# Shaping a minibinder for a Sphingomonadales protein

Our target is a protein from Sphingomonadales, annotated as a DNA breaking-rejoining protein, and our sequence may cover just one domain of it.

Target sequence: MAFSPVLAQAVSRITFAKGNDNASVTGSINSRQYRDYKLRVGAHQSLGVSLITEGNAYFNILPPGSKDVAVYNSSTNGNDATGIETVAGDYTIRVYLMGAAKYSKKPVSYQLSVSVM

The site combines strand residues, including Asn60, Asn73, Arg94 and Tyr96, with neighbouring loops that carry Arg32, Tyr34, Met98 and Gly99. Beside these sits a short helical stretch with Ala100, Lys102 and Tyr103.

Our 93-residue starting binder: DDELAKIAEEVNKEGKEYLKQIKKLVKEYLKKYGFENLKKVYEEILKKYFPDVEVESYLTPDMIVHDIAFDLVLLEKLNKEKAKEAIKYLKEN

Here is the predicted structure of the unmutated complex.
Amino acid sequence: MAFSPVLAQAVSRITFAKGNDNASVTGSINSRQYRDYKLRVGAHQSLGVSLITEGNAYFNILPPGSKDVAVYNSSTNGNDATGIETVAGDYTIRVYLMGAAKYSKKPVSYQLSVSVM
Amino acid sequence: DDELAKIAEEVNKEGKEYLKQIKKLVKEYLKKYGFENLKKVYEEILKKYFPDVEVESYLTPDMIVHDIAFDLVLLEKLNKEKAKEAIKYLKEN
């Protein structure tokens, strides 16, 4: 077992129920896994993202079209992002691990909450 | 395996001042040579010293600074001479 396929990393789409402006999902990752959450937003809205975890998990918010440059990095600015003014398009919220957690196979669980107003 | 994970936790507990120093060195590299060059250097360091570890495709400039610094401090705990070699490689490439 010299190789574990990275292709098993899931990309999920966050959608809101009609009339709602927020959603919450749970997830679990270990080691060097990451999880992408896609969210379509309109221009000039206010995006909020919150990550609740007991482990060493963080998120970045990537604007439409970006592969690796983030407009918000929670490892630096905290796991509660508020008031992010949007451009229209698909945002990516990427959840990942840092530090010693990257060398452990024990899962890190989290709850990711998103709001667009 | 489990032993490496335990040593990695020791880096979290003990190595804050040294980790800060290494982060500064890596940040200077990032500013001078850019993200793509830093990724290439990281790949070579991993290939030589942590061959079972690959550079994550999702890394941002902020993340990669911490990742490299963490791995270099971890390498120091495993083998001081190899850590010196890796730091020299970073400075020279």

It meets the site through its first helix, its third helix and the loop leading into the third. We compare each variant with the current lead, which at first is this starting design. Every structure and outcome here comes from computation, not from measurement.

## L4M

We begin with L4M, a poorer predicted binder than the starting design. Leu4, in the binder's first helix, rests against the target's Tyr103. With methionine, the model cannot place the binder reliably. Both residues are hydrophobic, so leucine's compact, branched shape may matter.

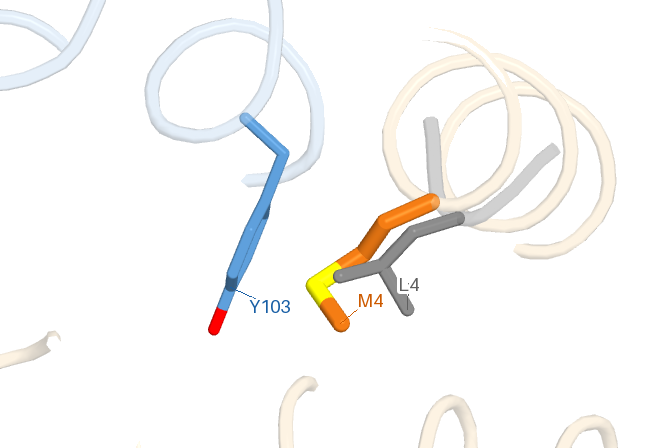
L4M beside Tyr103, with the old side chain in gray, the new one in orange and target residues in blue. Here and below, any dashes link polar atoms that lie close in one sampled model; a bond that most other predictions lack is treated as absent in the text.

## F70R

F70R also scores below the current lead. Phe70, in the third helix, lies across the target's Gly99, Ala100 and Tyr103, and with arginine no dependable binding mode emerges. A flat, nonpolar ring plausibly suits this patch better than a flexible, charged chain.

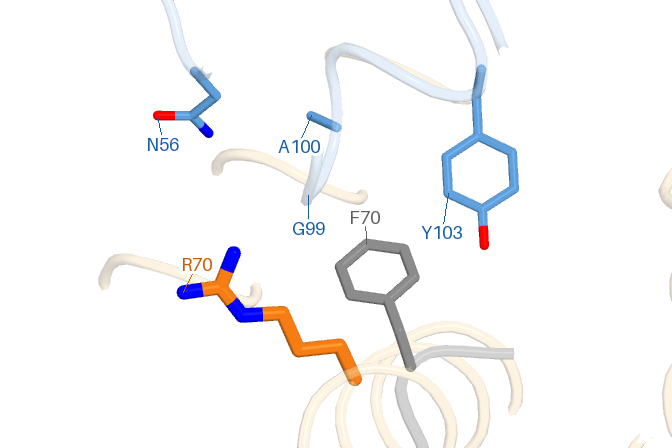
F70R with the target's Asn56, Gly99, Ala100 and Tyr103.

## E56S

With E56S, the modelled interface deteriorates. The binder's Glu56, in the loop, leans on the target's Arg32 and forms salt bridges with it and with Lys102. The serine variant has no well-defined placement, perhaps because so short a side chain cannot reach those neighbours.

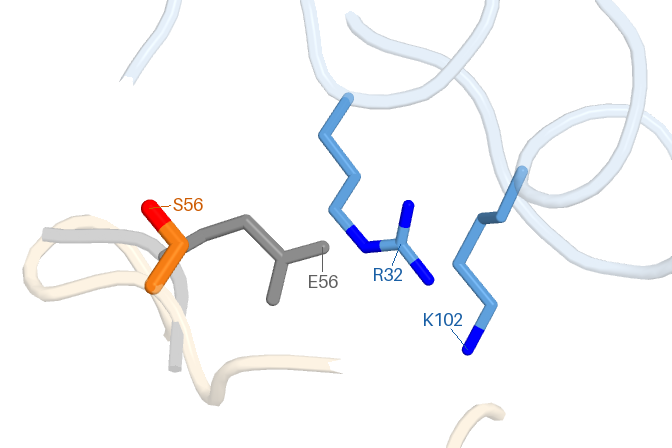
E56S near the target's Arg32 and Lys102.

## A5L

A5L scores about level with the current lead. Ala5, in the first helix, only grazes the target's Tyr103, whereas leucine settles against Tyr103 and Ser104. There is room for the extra bulk, but it brings no clear predicted benefit, so we keep alanine.

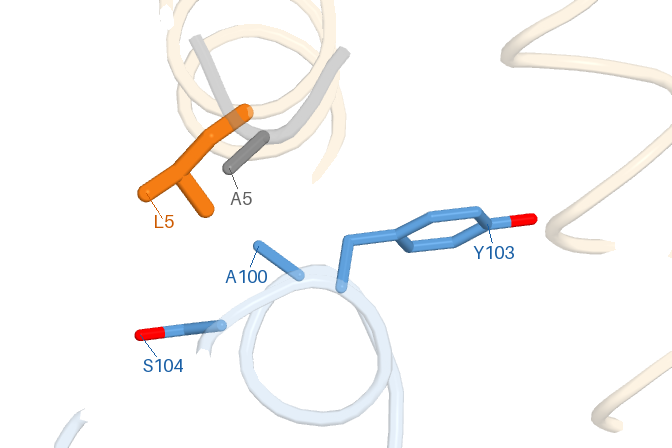
A5L with the target's Ala100, Tyr103 and Ser104.

## D67E+F70Y+L74F

The combination D67E+F70Y+L74F is a poorer predicted binder. All three positions lie in the third helix: Asp67 pairs with the target's Lys102, Phe70 covers Gly99, Ala100 and Tyr103, and Leu74 touches Tyr103. The variant's position on the target is uncertain. Each replacement is larger, so crowding is conceivable, but we cannot single out a mutation.

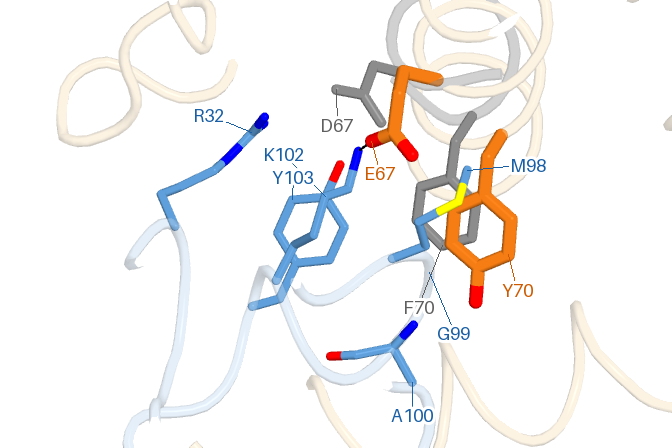
F70Y and D67E with target residues including Ala100, Lys102 and Tyr103.

## S57N

S57N leaves the modelled interface about as good as before. Ser57, in the loop, just brushes the target's Tyr34, while asparagine lies against the target's Val6. Elsewhere, the binder's Ala5 gains contact with Tyr103 and its Glu56 loses the salt bridge to Lys102. These changes may offset each other, and the current lead stands.

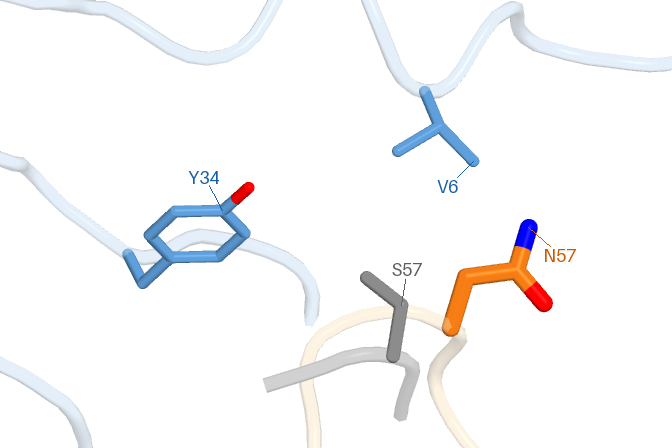
S57N with the target's Val6 and Tyr34.

## N12E

With N12E, the modelled interface improves. Asn12, in the first helix, hardly reaches the target's Gly99 and Ala100. Glutamate rests on Ala100 and hydrogen bonds to its backbone, as well as to the target's Asn56. The extra length probably brings a good hydrogen-bond acceptor within range of these partners. This variant becomes the current lead.

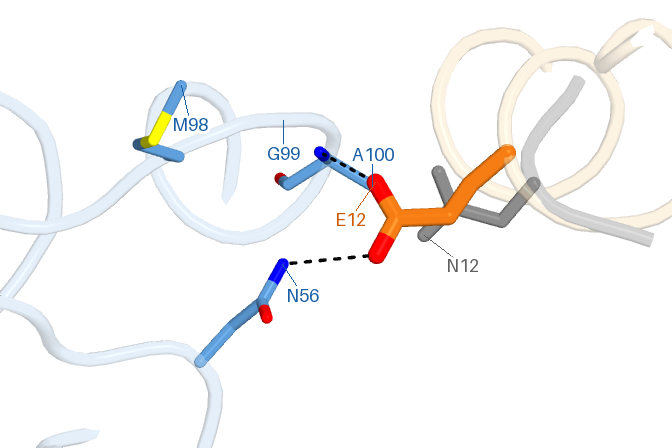
N12E with the target's Asn56, Met98, Gly99 and Ala100.

## A8I

A8I scores far below the current lead. Ala8, in the first helix, nestles against the target's Ala100 and Tyr103, and with isoleucine the model finds no convincing arrangement. The likely reading is a close fit, with space for a methyl group but not for a bulky branch.

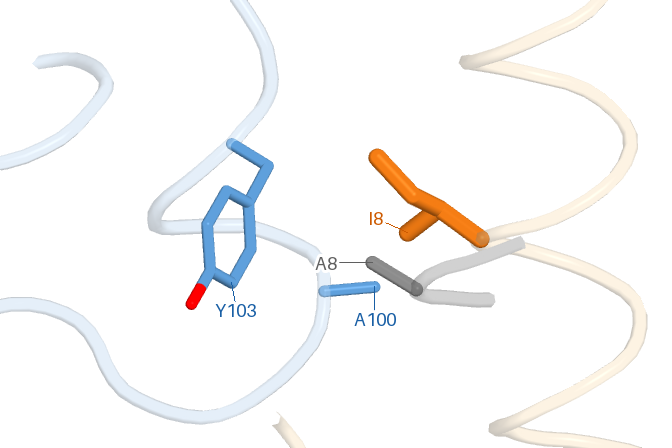
A8I against the target's Ala100 and Tyr103.

## D1P+E56N+F70M

D1P+E56N+F70M is a much poorer predicted binder. In the current lead, the terminal Asp1 skims the target's Tyr103, Glu56 bridges Arg32 and Lys102, and Phe70 covers the patch around Ala100. The variant cannot be positioned with confidence. A shorter residue at 56 and a missing ring at 70 could both contribute, but their effects are not separable.

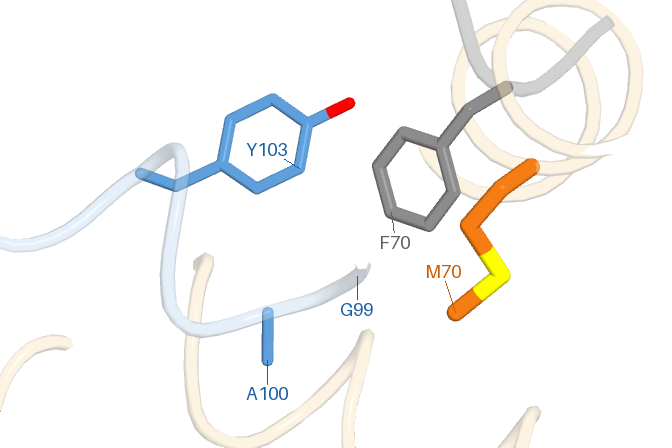
F70M with the target's Gly99, Ala100 and Tyr103.

## E12R

The modelled interface deteriorates sharply with E12R. The binder's Glu12 hydrogen bonds to the target's Asn56 and the Ala100 backbone, and replacing it leaves no trustworthy complex. Arginine is longer, oppositely charged and a hydrogen-bond donor, so it presumably cannot fill glutamate's role as an acceptor.

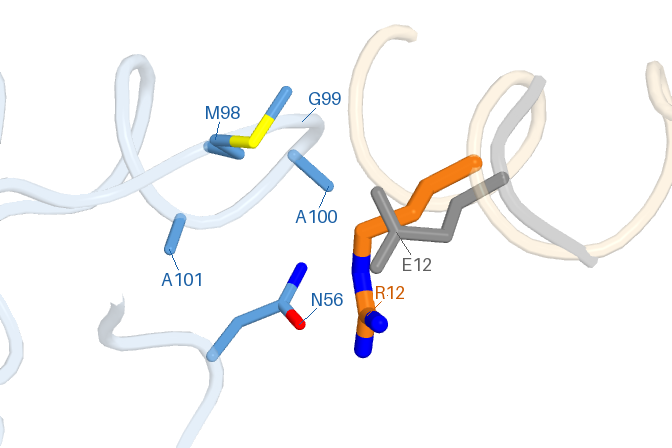
E12R, laid onto the earlier design's pose, with target residues including Asn56, Gly99 and Ala100.

## A5L+D71E+L74Q

A5L+D71E+L74Q scores below the current lead. Leu5 now reaches the target's Ala100, Tyr103 and Ser104. In the third helix, Glu71 preserves the hydrogen bond that aspartate makes to Tyr103, and Gln74 adds another while touching the ring as leucine does. The binder's Glu12 picks up Gly99, but its Phe70 loses Ala100.

The contacts do not readily explain the decline. A5L alone is roughly neutral on the starting design, which casts suspicion on the other two mutations without settling the matter.

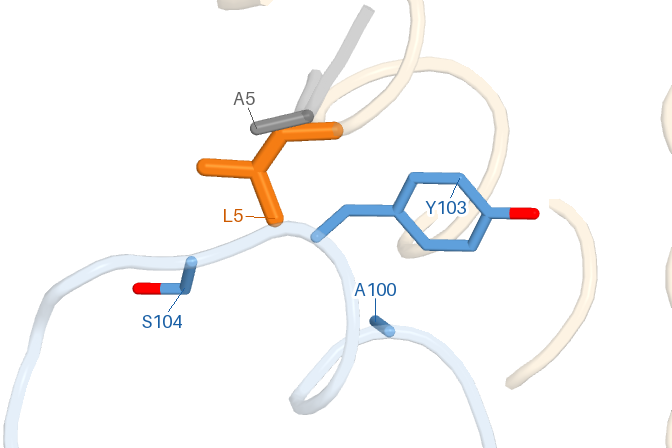
A5L with the target's Ala100, Tyr103 and Ser104.

## D1H+A8G+E56Q

Next is D1H+A8G+E56Q, a far poorer predicted binder, whose placement remains unresolved. Asp1 has only a glancing contact with the target's Tyr103 to lose. Glycine removes the methyl group that Ala8 sets against Ala100 and Tyr103, and it tends to loosen helices. Glutamine cannot form Glu56's salt bridges with Arg32 and Lys102. We cannot apportion the loss among them.

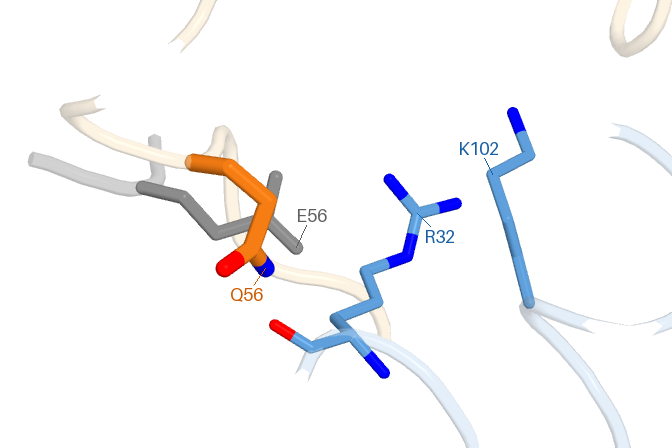
E56Q near the target's Arg32 and Lys102.

## L4Y+T60F+M63Y

With L4Y+T60F+M63Y, the modelled interface deteriorates. Tyr4 keeps leucine's contact with the target's Tyr103, and Tyr63, in the third helix, keeps methionine's contact with Tyr96. In the loop, the binder's Thr60 hydrogen bonds to the target's Asn60 and touches Asp68, whereas phenylalanine lies on Tyr34 and Arg94.

The whole binder shifts. Its Asp62 gains a hydrogen bond to Asn60 and its Asp71 a salt bridge to Arg32, but Glu56 loses its salt bridges and Tyr58 leaves Arg94. Together, the new rings may force a less favorable fit.

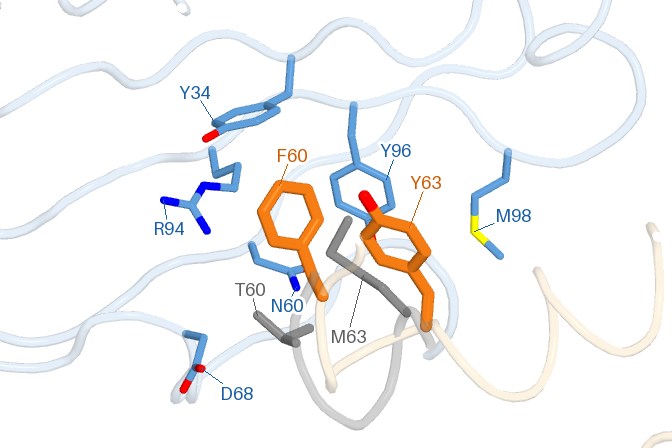
T60F and M63Y with target residues including Tyr34, Asn60, Arg94 and Tyr96.

## E12Y

E12Y scores far below the current lead. Tyrosine replaces the carboxylate that engages the target's Asn56 and Ala100 backbone, and the model no longer settles on a binding mode. As with arginine, a large side chain without that carboxylate appears badly matched to this spot.

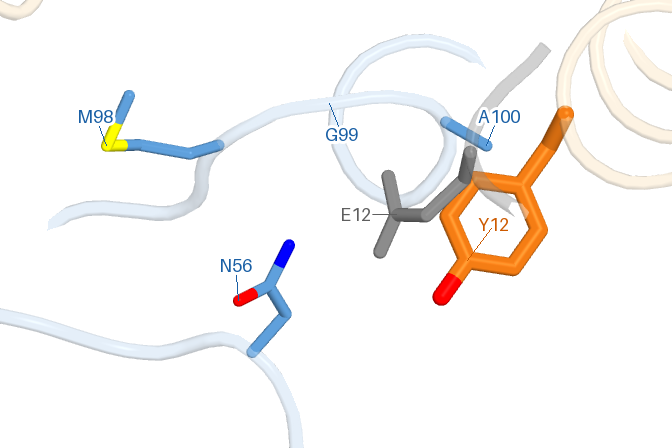
E12Y with the target's Asn56, Met98, Gly99 and Ala100.

## E56R

E56R is a better predicted binder, and we carry it forward. Glutamate's salt bridges to the target's Arg32 and Lys102 disappear. Arginine instead lies along both side chains and hydrogen bonds to the Leu97 backbone, while the binder's Asp71 gains a salt bridge to Lys102.

Notice that this places a positive charge close to Lys102. The backbone bond and the new pairing may outweigh that repulsion. Since serine fares poorly here, reach seems to count for more than negative charge.

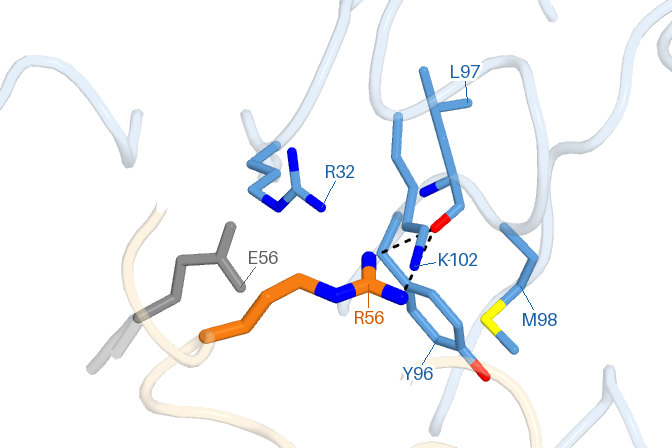
E56R with target residues including Arg32, Leu97 and Lys102.

## Y58Q

Y58Q makes a much poorer predicted binder. Tyr58, in the loop, sits against the target's Tyr34, Arg94 and Tyr96 and hydrogen bonds to the Arg32 backbone. Glutamine retains only the contact with Tyr34. A broad ring tipped with a hydroxyl can pack and bond at once, which probably makes it an anchor for this loop.

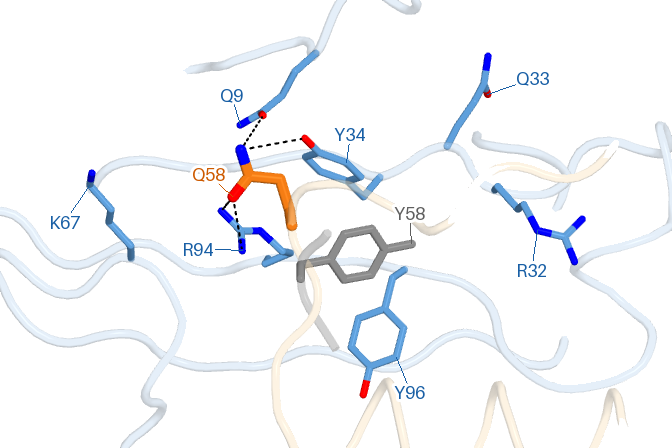
Y58Q with target residues including Arg32, Tyr34, Arg94 and Tyr96.

## M63Q

M63Q scores below the current lead. The binder's Met63 rests on the target's Tyr96 and Met98. Glutamine gives up Met98, lies against Asn73 and Tyr96, and hydrogen bonds to Asn60, Asn73, Ser75 and Tyr96. The binder's Leu59 gains contact with Tyr96, while its Arg56 stops packing against Lys102.

Why do the new bonds not help? Possibly they fail to repay the lost packing and the cost of taking polar groups out of water.

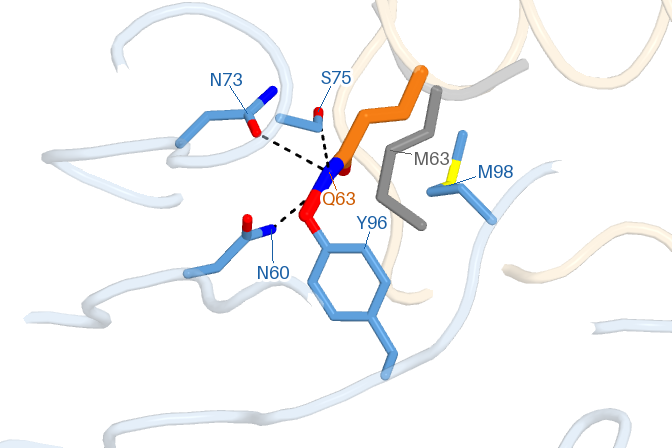
M63Q with the target's Asn60, Asn73, Ser75, Tyr96 and Met98.

## E9P+S57D+M63Q

With E9P+S57D+M63Q, the modelled interface improves, giving us a new lead. In the first helix, Glu9 scarcely meets the target's Ala100, whereas proline sits against it. In the loop, Ser57 has no consistent partner, and aspartate only grazes the target's Asp68. Gln63 again trades methionine's contact with Met98 for hydrogen bonds to Asn60, Asn73, Ser75 and Tyr96.

The binder's Glu54 and Tyr58 gain backbone hydrogen bonds with Arg32 and Arg94, respectively, though Tyr58 leaves Tyr96. Glu12 gains Gly99 but loses its bond to the target's Asn56. Because M63Q alone scores lower, the benefit seems to require one or both companions, perhaps through a small resettling of helix and loop.

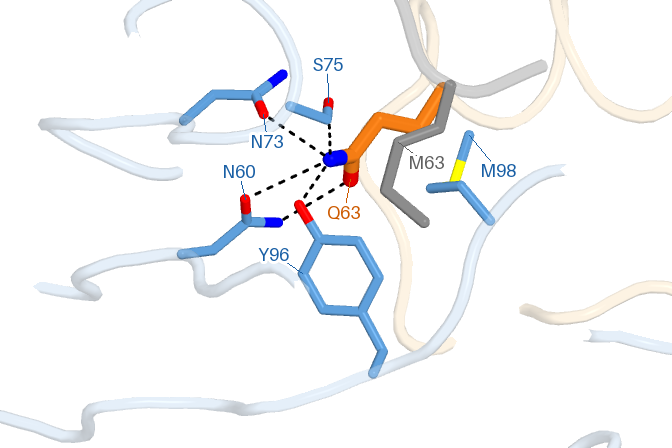
M63Q in this combination, with the target's Asn60, Asn73, Ser75, Tyr96 and Met98.

## The resulting design

The best design overall carries E9P+N12E+E56R+S57D+M63Q. It is a far better predicted binder than the starting design, and its interface is modelled with confidence.

Final sequence: DDELAKIAPEVEKEGKEYLKQIKKLVKEYLKKYGFENLKKVYEEILKKYFPDVEVRDYLTPDQIVHDIAFDLVLLEKLNKEKAKEAIKYLKEN

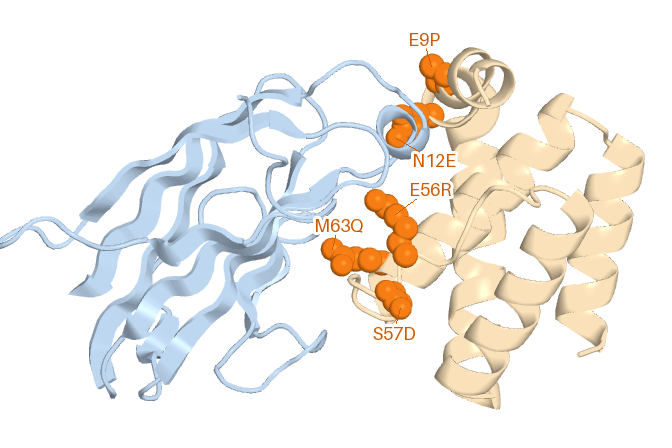
The whole final complex, with the target in pale blue, the binder in pale orange and side chains that differ from the start as orange spheres.

## What this target wants from a binder

Around the target's Gly99, Ala100 and Tyr103, the predictions favor close nonpolar packing: leucine at binder position 4, a small alanine at 8 and phenylalanine at 70, with Leu74 alongside. At position 12 they favor glutamate, which reaches the Ala100 backbone. The binder's Asp67 and Asp71 pair with the target's Lys102, and its His66 rests on Met98, though none of these three is tested alone.

In the loop, the predictions favor tyrosine at 58, against the target's Tyr34 and Arg94, and a long side chain at 56, preferably an arginine that reaches the Leu97 backbone. Position 63 depends on context: methionine is preferred when nothing else changes, while glutamine comes out ahead together with Pro9 and Asp57.

The predictions argue against methionine at 4, bulk at 8, arginine or tyrosine at 12, serine at 56, glutamine at 58 and arginine at 70. They also caution against adding several large residues at once, and against assuming that more contacts alone make a better design.